Q: The target is an NADP-dependent oxidoreductase domain-containing protein from Mortierellaceae: MTGCMTFGPEGGGARVKTNEGATEIISAFRSYGHTALDTARIYTDGNTEKMMGELDLQGLTIDTKCFPLQLGGLQAAKVKHSLQESLEALKTDKVHVFYLHAPDYATPIEETLKAVDELYREGKFEVFGLSNYPAWVVAQIHYLCKTNGYVVPTVYQGTL

The starting design is a 64-residue minibinder: HLDFFRFFIDDMADPYYDPENRVLVFRMRMRGVDDGEVRRFTVTVIIFFYDDGSITYRTIIEEN

Folding the sequences together gives this model.
């Protein structure tokens, strides 16, 4: 799997600015045996996912992330809105891994986890992931999901 | 700290509470993949409860 953080014609961190350039990089990733493209709603101010939606992804699956832009940013409605925006930009009905990109300690965690589970049951993603969470919160989330019958996180991205 | 592009959380044991020492223990089995190599870890999270209602925590990472 590989990161698409720099794809986009404009926005913060954009370095691969053309569809042709991005296609060449995706072809190279595929030639090295990668099977998934790692992106996020916030990459290049949303332009990464928009560009990816214009490309032939050559059979690679998509992993994306919801970032809490401010306190309360992982409230149920905001998590659902973020994934809806990602799916619209990517021009797809489903992603493979859906990450919570970073913690939002201002939202009750059970509210966020219920919203994630609802998106999972609607078929919007296949695997729940966490990124930039401390290990004790990862353990807490896993336990809460298990005991509530919610989709449990099985993937972590970042330093642990 | 571990720093891999991606970890898989393969399993987490039911948490254990030790009332004598007032600790809650979580233990996770994780895999890190680095350039095709799989490395396996046991990640133990210990939460310490104090009489004043405060907590601290410690994370222990052991490669298997």
């Amino acid at each position: 799997m590989t990161g698409c953080m720099t794809f986009g014609p404009e926005g913060g961190g954009a370095r691969v600015k053309t569809n042709e350039g991005a296609t060449e990089i995706i072809s190279a990733f595929r030639s090295y045996g990668h099977t998934a493209l790692d992106t996020a709603r916030i990459y290049t101010d949303g332009n990464t996912e928009k560009m990816m939606g214009e490309l032939d992804l050559q059979g690679l699956t998509i992993d994306t992330k919801c970032f809490p832009l401010q306190l309360g940013g992982l409230q149920a409605a905001k998590v659902k809105h973020s994934l809806q925006e990602s799916l619209e930009a990517l021009k797809t009905d489903k992603v493979h891994v859906f990450y919570l990109h970073a913690p939002d300690y201002a939202t009750p965690i059970e509210e966020t986890l219920k919203a994630v589970d609802e998106l999972y049951r609607e078929g919007k993603f296949e695997v729940f992931g966490l990124s930039n969470y401390p290990a004790w919160v990862v353990a807490q989330i896993h336990y809460l999901c298990k005991t509530n019958g919610y989709v449990v996180p099985t993937v972590y991205q970042g330093t642990l | 700290h571990l720093d891999f592009f991606r970890f898989f959380i393969d399993d987490m044991a039911d948490p254990y509470y030790d009332p004598e020492n007032r600790v809650l223990v979580f233990r996770m089995r994780m895999r890190g993949v680095d350039d095709g190599e799989v490395r396996r870890f046991t990640v133990t999270v210990i939460i310490f409860f104090y009489d004043d209602g405060s907590i601290t925590y410690r994370t222990i990472i052991e490669e298997n």

Where do they meet?

A: The binder's first strand pairs with the target backbone at T154 and Y156, near target D38, D63 and Y99. Its sheet also covers a target helix bearing A135, W136, V138, A139, H142 and Y143. All structures and outcomes here come from a structural model, so they are plausible predictions that remain untested.

Q: Binder F4 only grazes target G158, and I55 has no steady contact. What does F4Y+I55F do?

A: It scores above the start and becomes the current lead. Y4 still only grazes G158, but F55 packs against target W136. The larger ring probably closes a gap, though neither replacement is tested alone.

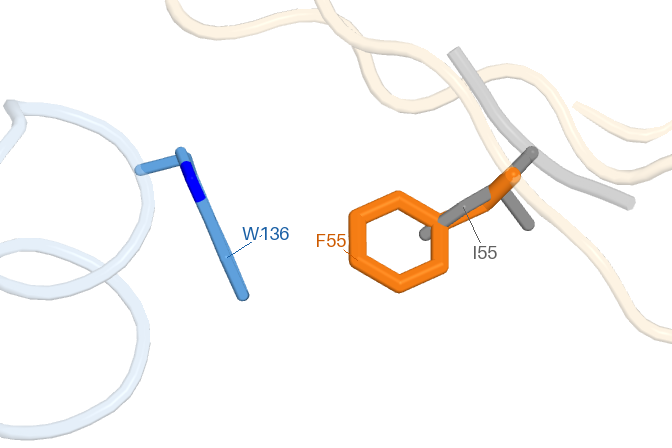
I55F beside target W136, with the old side chain gray, the new one orange and target residues blue. Only one of the repeated predictions is pictured each time, with dashes for its possible hydrogen bonds; the text goes by what most predictions agree on, which may be fewer bonds.

Q: Binder F5 touches target M1, D38 and Q157, while R6 forms a salt bridge with target D63, hydrogen-bonds to Y99 and touches V155. What about F5M+R6Q?

A: It ranks about level, so the current lead stays. Q6 keeps Y99 and V155 without the salt bridge. New hydrogen bonds, from M5's backbone to target G158 and from binder Y4 to Q157, may compensate.

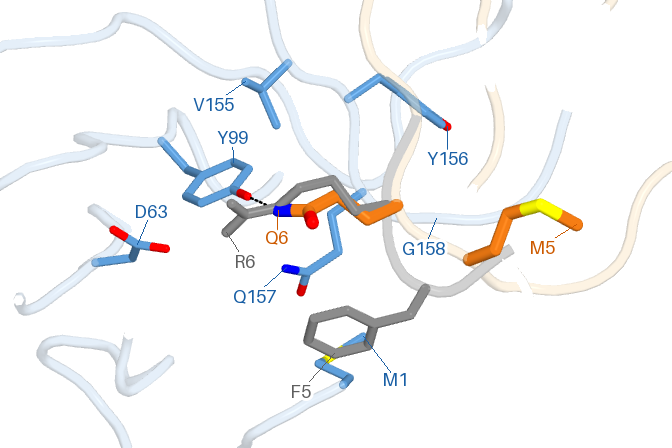
F5M+R6Q with target D63, Y99, V155 and G158.

Q: And F5Y+V45L, changing that same F5 along with V45, which rests on target A135 and W136?

A: Predicted affinity falls sharply. L45 keeps both partners, but Y5 loses its packing, and binder F26 leaves target Y143. The added hydroxyl or leucine's bulk may disturb the fit.

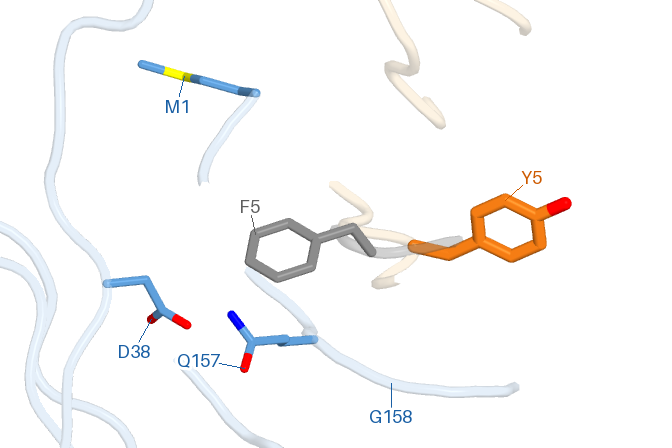
F5Y with target M1, D38, Q157 and G158.

Q: Binder R6 pairs with target D63, and F55 meets target W136. How does R6A+F55M fare?

A: This candidate ranks lower. A6 is too short for arginine's polar bonds, and M55 makes no steady contact. Either loss could contribute.

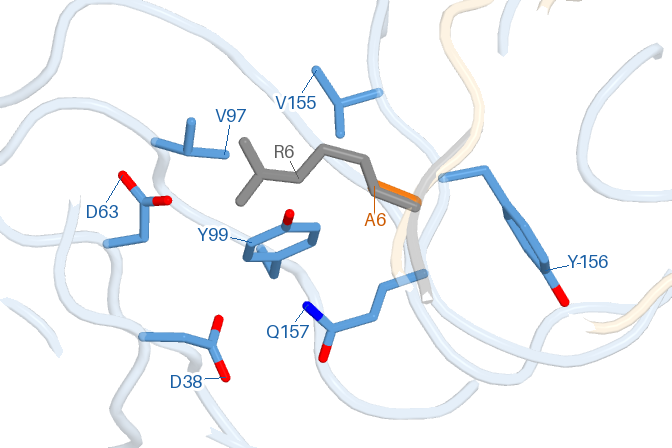
R6A with target D63, Y99 and V155.

Q: What about F8Y+Y57T, where F8 lies against target V155 and Y57 against target W136?

A: Predicted affinity rises, making this the current lead. Both positions keep their partners, while binder Y4 gains a backbone hydrogen bond with target G158 and binder T59 reaches target A135. A smaller residue at 57 may let the sheet settle, but Y8 could also contribute.

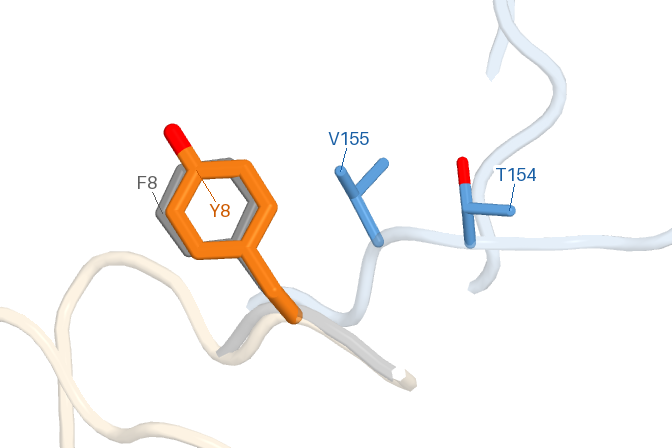
F8Y with target T154 and V155.

Q: Binder F7 touches target Y156 and L160, and M12 touches target A139, H142 and Y143. What follows from F7Y+M12L?

A: It scores below the current lead. L12 keeps its partners, but Y7 loses L160, and binder L2 and D3 release the target's end. A hydroxyl may suit that nonpolar contact poorly.

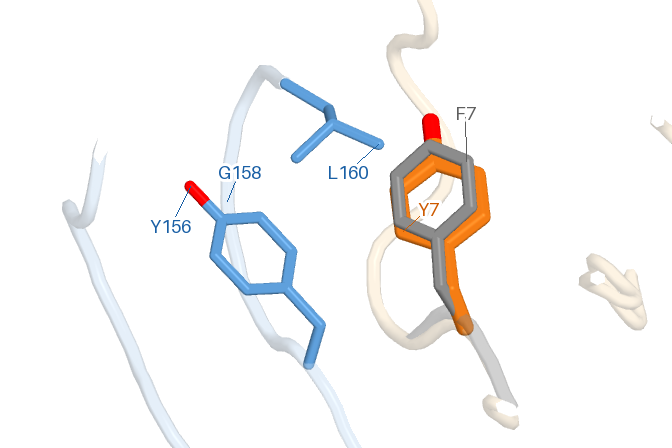
F7Y with target Y156, G158 and L160.

Q: F26L+F55L changes the rings on target A139 and Y143, and on W136, respectively. What happens?

A: The candidate is predicted to bind more weakly. L55 still meets W136, but L26 misses Y143. Leucine is hydrophobic too, yet probably lacks the reach and flat face these aromatic partners favor.

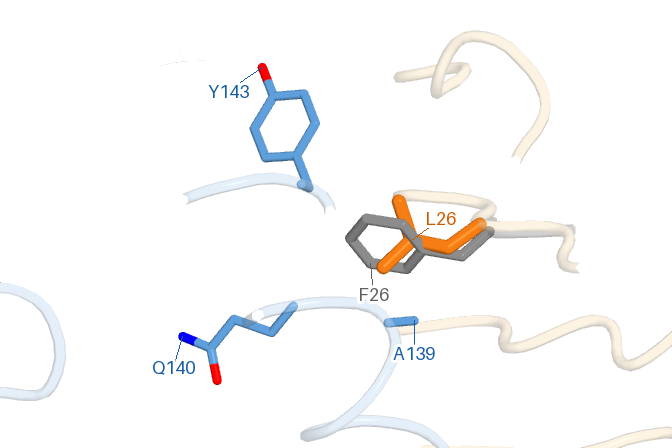
F26L with target A139, Q140 and Y143.

Q: Binder Y4 bonds to the backbone of target G158, and M28 covers target V138 and A139. How about Y4V+M28T?

A: It ranks far lower. T28 has no steady contact, the G158 bond passes to binder F5, and binder L2 and D3 lose their hold. Threonine is probably too short to reach the helix, though the loosened loop may matter too.

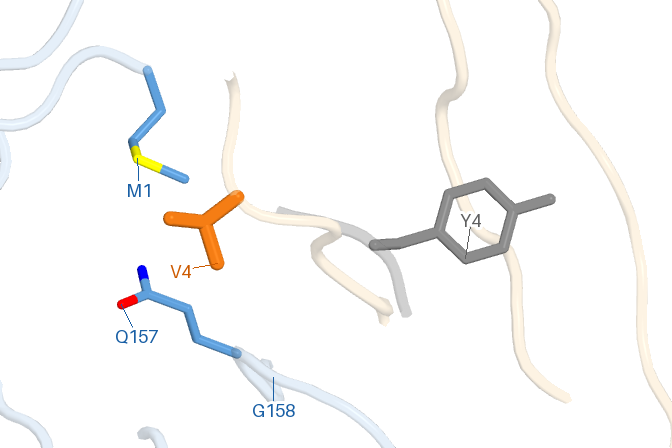
Y4V with target M1, Q157 and G158, the old binder overlaid on the new pose.

Q: And L2Y+I47T? L2 pairs with the backbone of target L160, while I47 skims target W136.

A: Predicted affinity falls. Y2 loses the backbone bond and T47 has no stable partner, so small losses in separate places may add up.

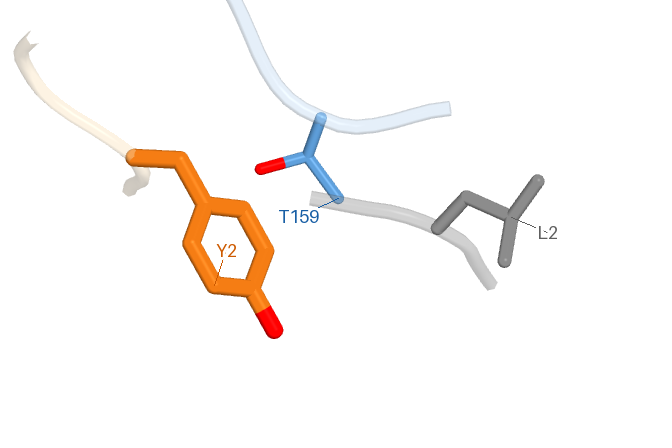
L2Y near target T159, the old binder overlaid on the new pose.

Q: Binder F5 now rests on target D38 and Q157, and T59 on target A135. What does F5L+T59Y give?

A: It scores below the current lead. Y59 adds target L160, but L5 moves to target M1 and binder Y4 loses its backbone bond. The extra packing apparently cannot offset the rearranged loop.

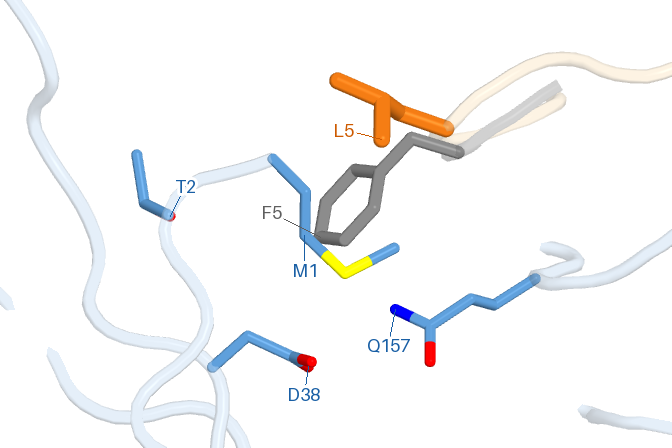
F5L with target M1, T2, D38 and Q157.

Q: What of L2F+R6F, given L2's bond to target L160 and R6's to target D63 and Y99?

A: Predicted affinity is essentially unchanged, and the current lead stays. Those bonds disappear, but F6 lies against target M1 and V155, and binder I9 adds target P153 and V155. Nonpolar packing seems able to stand in for the salt bridge.

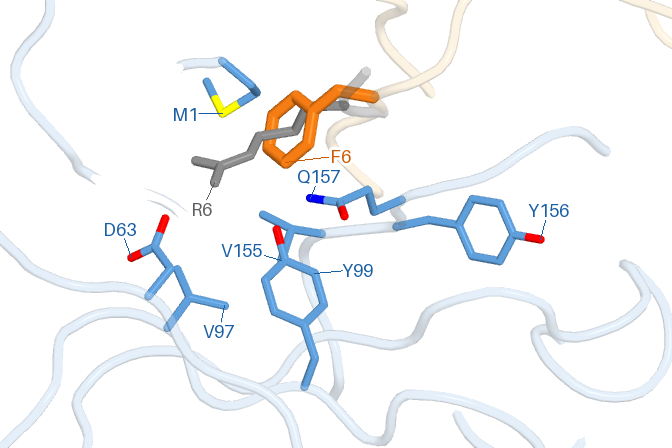
R6F with target M1, D63, Y99 and V155.

Q: Binder P15 and F26 both touch target Y143, and F26 also meets A139. How does P15N+F26E do?

A: It ranks far lower, with no reliable bound arrangement from which to read contacts. A charge on this hydrophobic patch is probably costly, and losing proline may loosen the loop.

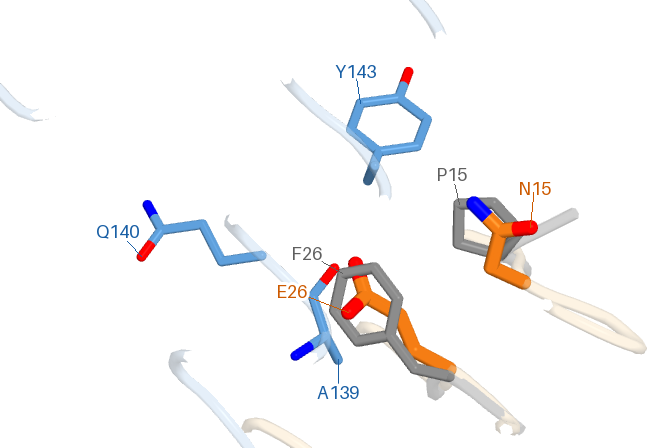
P15N+F26E with target A139, Q140 and Y143.

Q: Binder I9 packs and pairs backbones with target T154, while F55 sits on target W136. What about I9T+F55Y?

A: Predicted affinity falls steeply. T9 keeps T154, but Y55 hardly reaches W136, and binder M28 loses target V138. Added polarity may be unwelcome at either position.

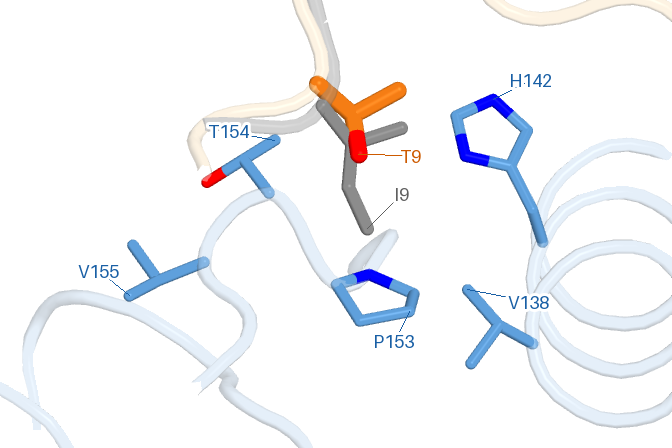
I9T with target V138, H142 and T154.

Q: And M28A+T57V, with M28 on target V138 and A139, and T57 on target W136?

A: This one ranks lower. V57 keeps W136, whereas A28 loses the helix, which suggests that alanine leaves a gap.

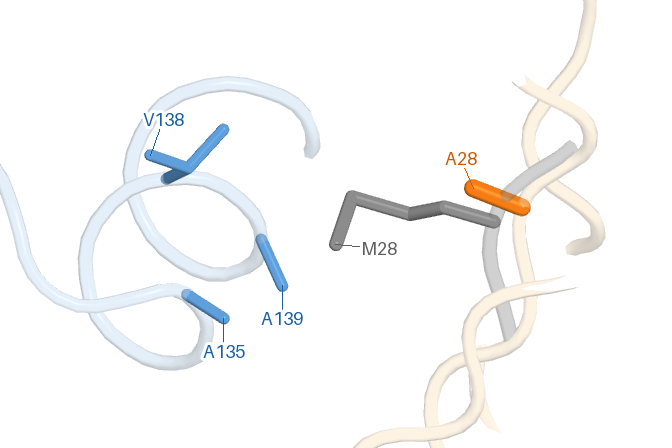
M28A with target A135, V138 and A139.

Q: Binder F5 touches target D38 and Q157, and P15 touches target Y143. What comes of F5Y+P15F?

A: It is predicted to bind much more weakly. Y5 hydrogen-bonds to D38 and F15 keeps Y143, but binder M12 loses Y143 and Y4 its backbone bond. Both candidates with Y5 fare badly, hinting at a poor fit, although neither isolates it.

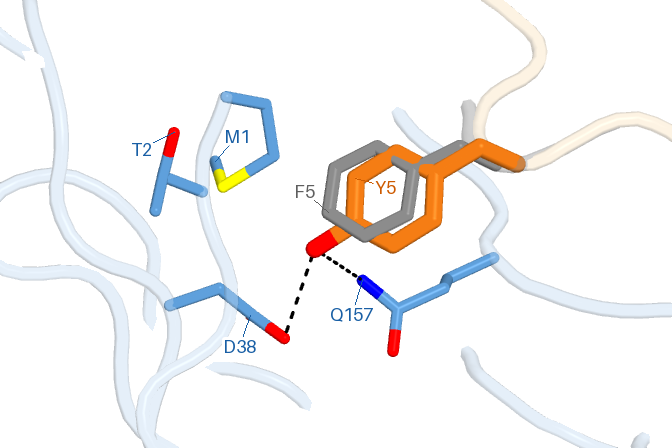
F5Y with target M1, T2, D38 and Q157.

Q: How about Y8M+M28K? Y8 lies on target V155, and M28 on target V138 and A139.

A: It scores far below the current lead, and the binder cannot be placed with confidence. Burying lysine's charge against nonpolar residues is a likely cause, though losing the ring at 8 may add to it.

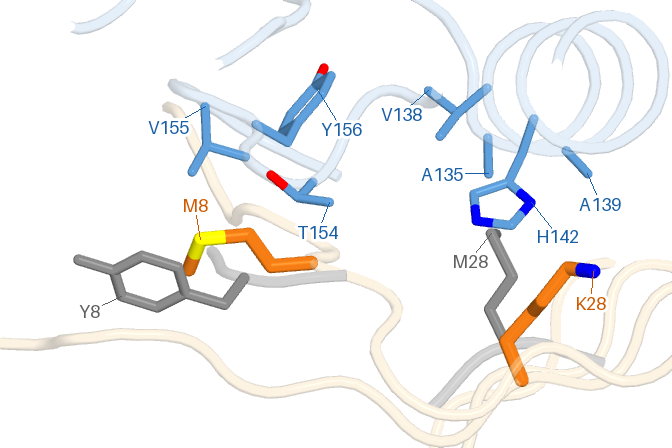
Y8M+M28K with target V138, A139 and V155, overlaid on the earlier pose.

Q: Binder L2 and I9 make backbone bonds with target L160 and T154, respectively. What does L2Y+I9N do?

A: Predicted affinity falls a long way. The binder shifts and loses those bonds, N9 meets target V152, and binder F5 pairs with target Y156. Asparagine favors strands less than isoleucine does, which may let the pairing slip.

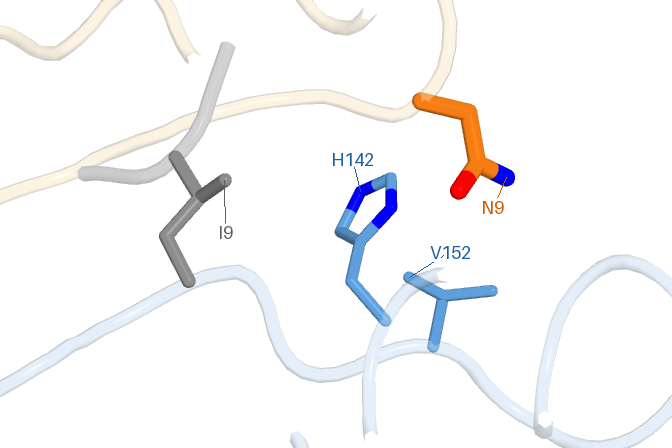
I9N with target H142 and V152, the old binder overlaid on the new pose.

Q: And L2V+F26L, where L2 bonds to target L160 and F26 covers target A139 and Y143?

A: The candidate ranks lower. V2 preserves the backbone bond, while L26 again misses Y143, supporting the idea that the ring matters.

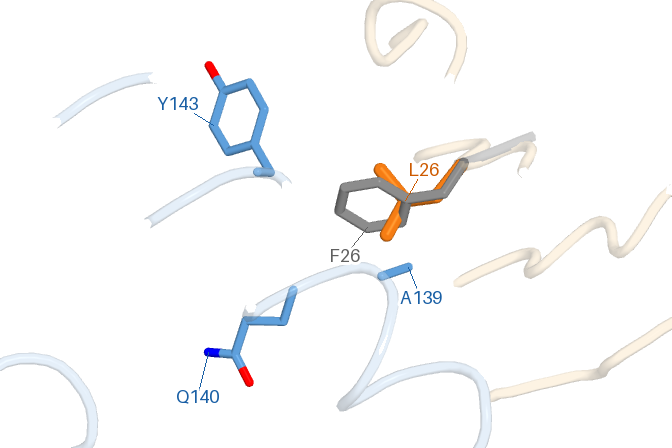
F26L with target A139, Q140 and Y143.

Q: Binder R6 engages target D63, Y99 and V155, and I9 pairs with target T154. What about R6M+I9P?

A: It ranks far lower, and no trustworthy pose emerges. Proline lacks the amide hydrogen used in strand pairing, making it the likelier cause, since some other candidates lose R6 without a net cost.

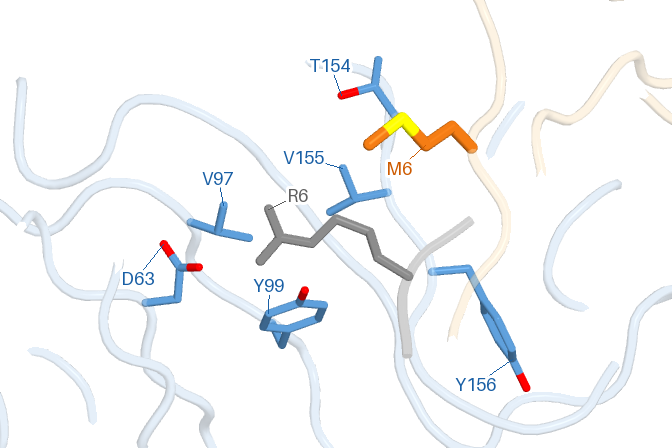
R6M with target D63, Y99 and V155, overlaid on the earlier pose.

Q: Which design is best overall?

A: The one carrying F4Y+F8Y+I55F+Y57T, which scores far above the start and has a confidently predicted interface: HLDYFRFYIDDMADPYYDPENRVLVFRMRMRGVDDGEVRRFTVTVIIFFYDDGSFTTRTIIEEN

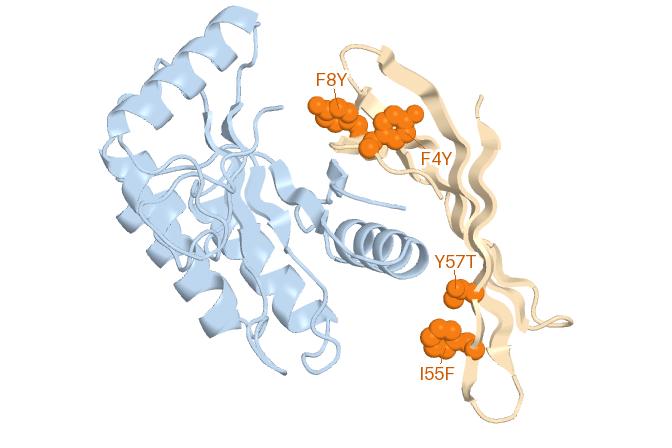
The final complex, with the target pale blue, the binder pale orange and side chains that differ from the start as orange spheres.

Q: What does this target want from a binder?

A: Replacements come in pairs, so individual preferences are inferred. The predictions favor a strand paired with target T154 and Y156, with phenylalanine at binder position 7 and a nonpolar strand former such as isoleucine at 9. The preceding loop follows target G158 to L160, mostly through backbone bonds. Binder position 6 is more permissive, accepting glutamine or phenylalanine when other contacts appear.

Against the target helix, they favor hydrophobic side chains with enough reach: binder M28 on V138 and A139, binder F26 with M12 and P15 around Y143, and binder F55 beside a small residue at 57 on W136. They argue against charges or shorter side chains at binder positions 26 and 28, polar residues or proline at 9, and tyrosine in place of phenylalanine at 5, 7 or 55.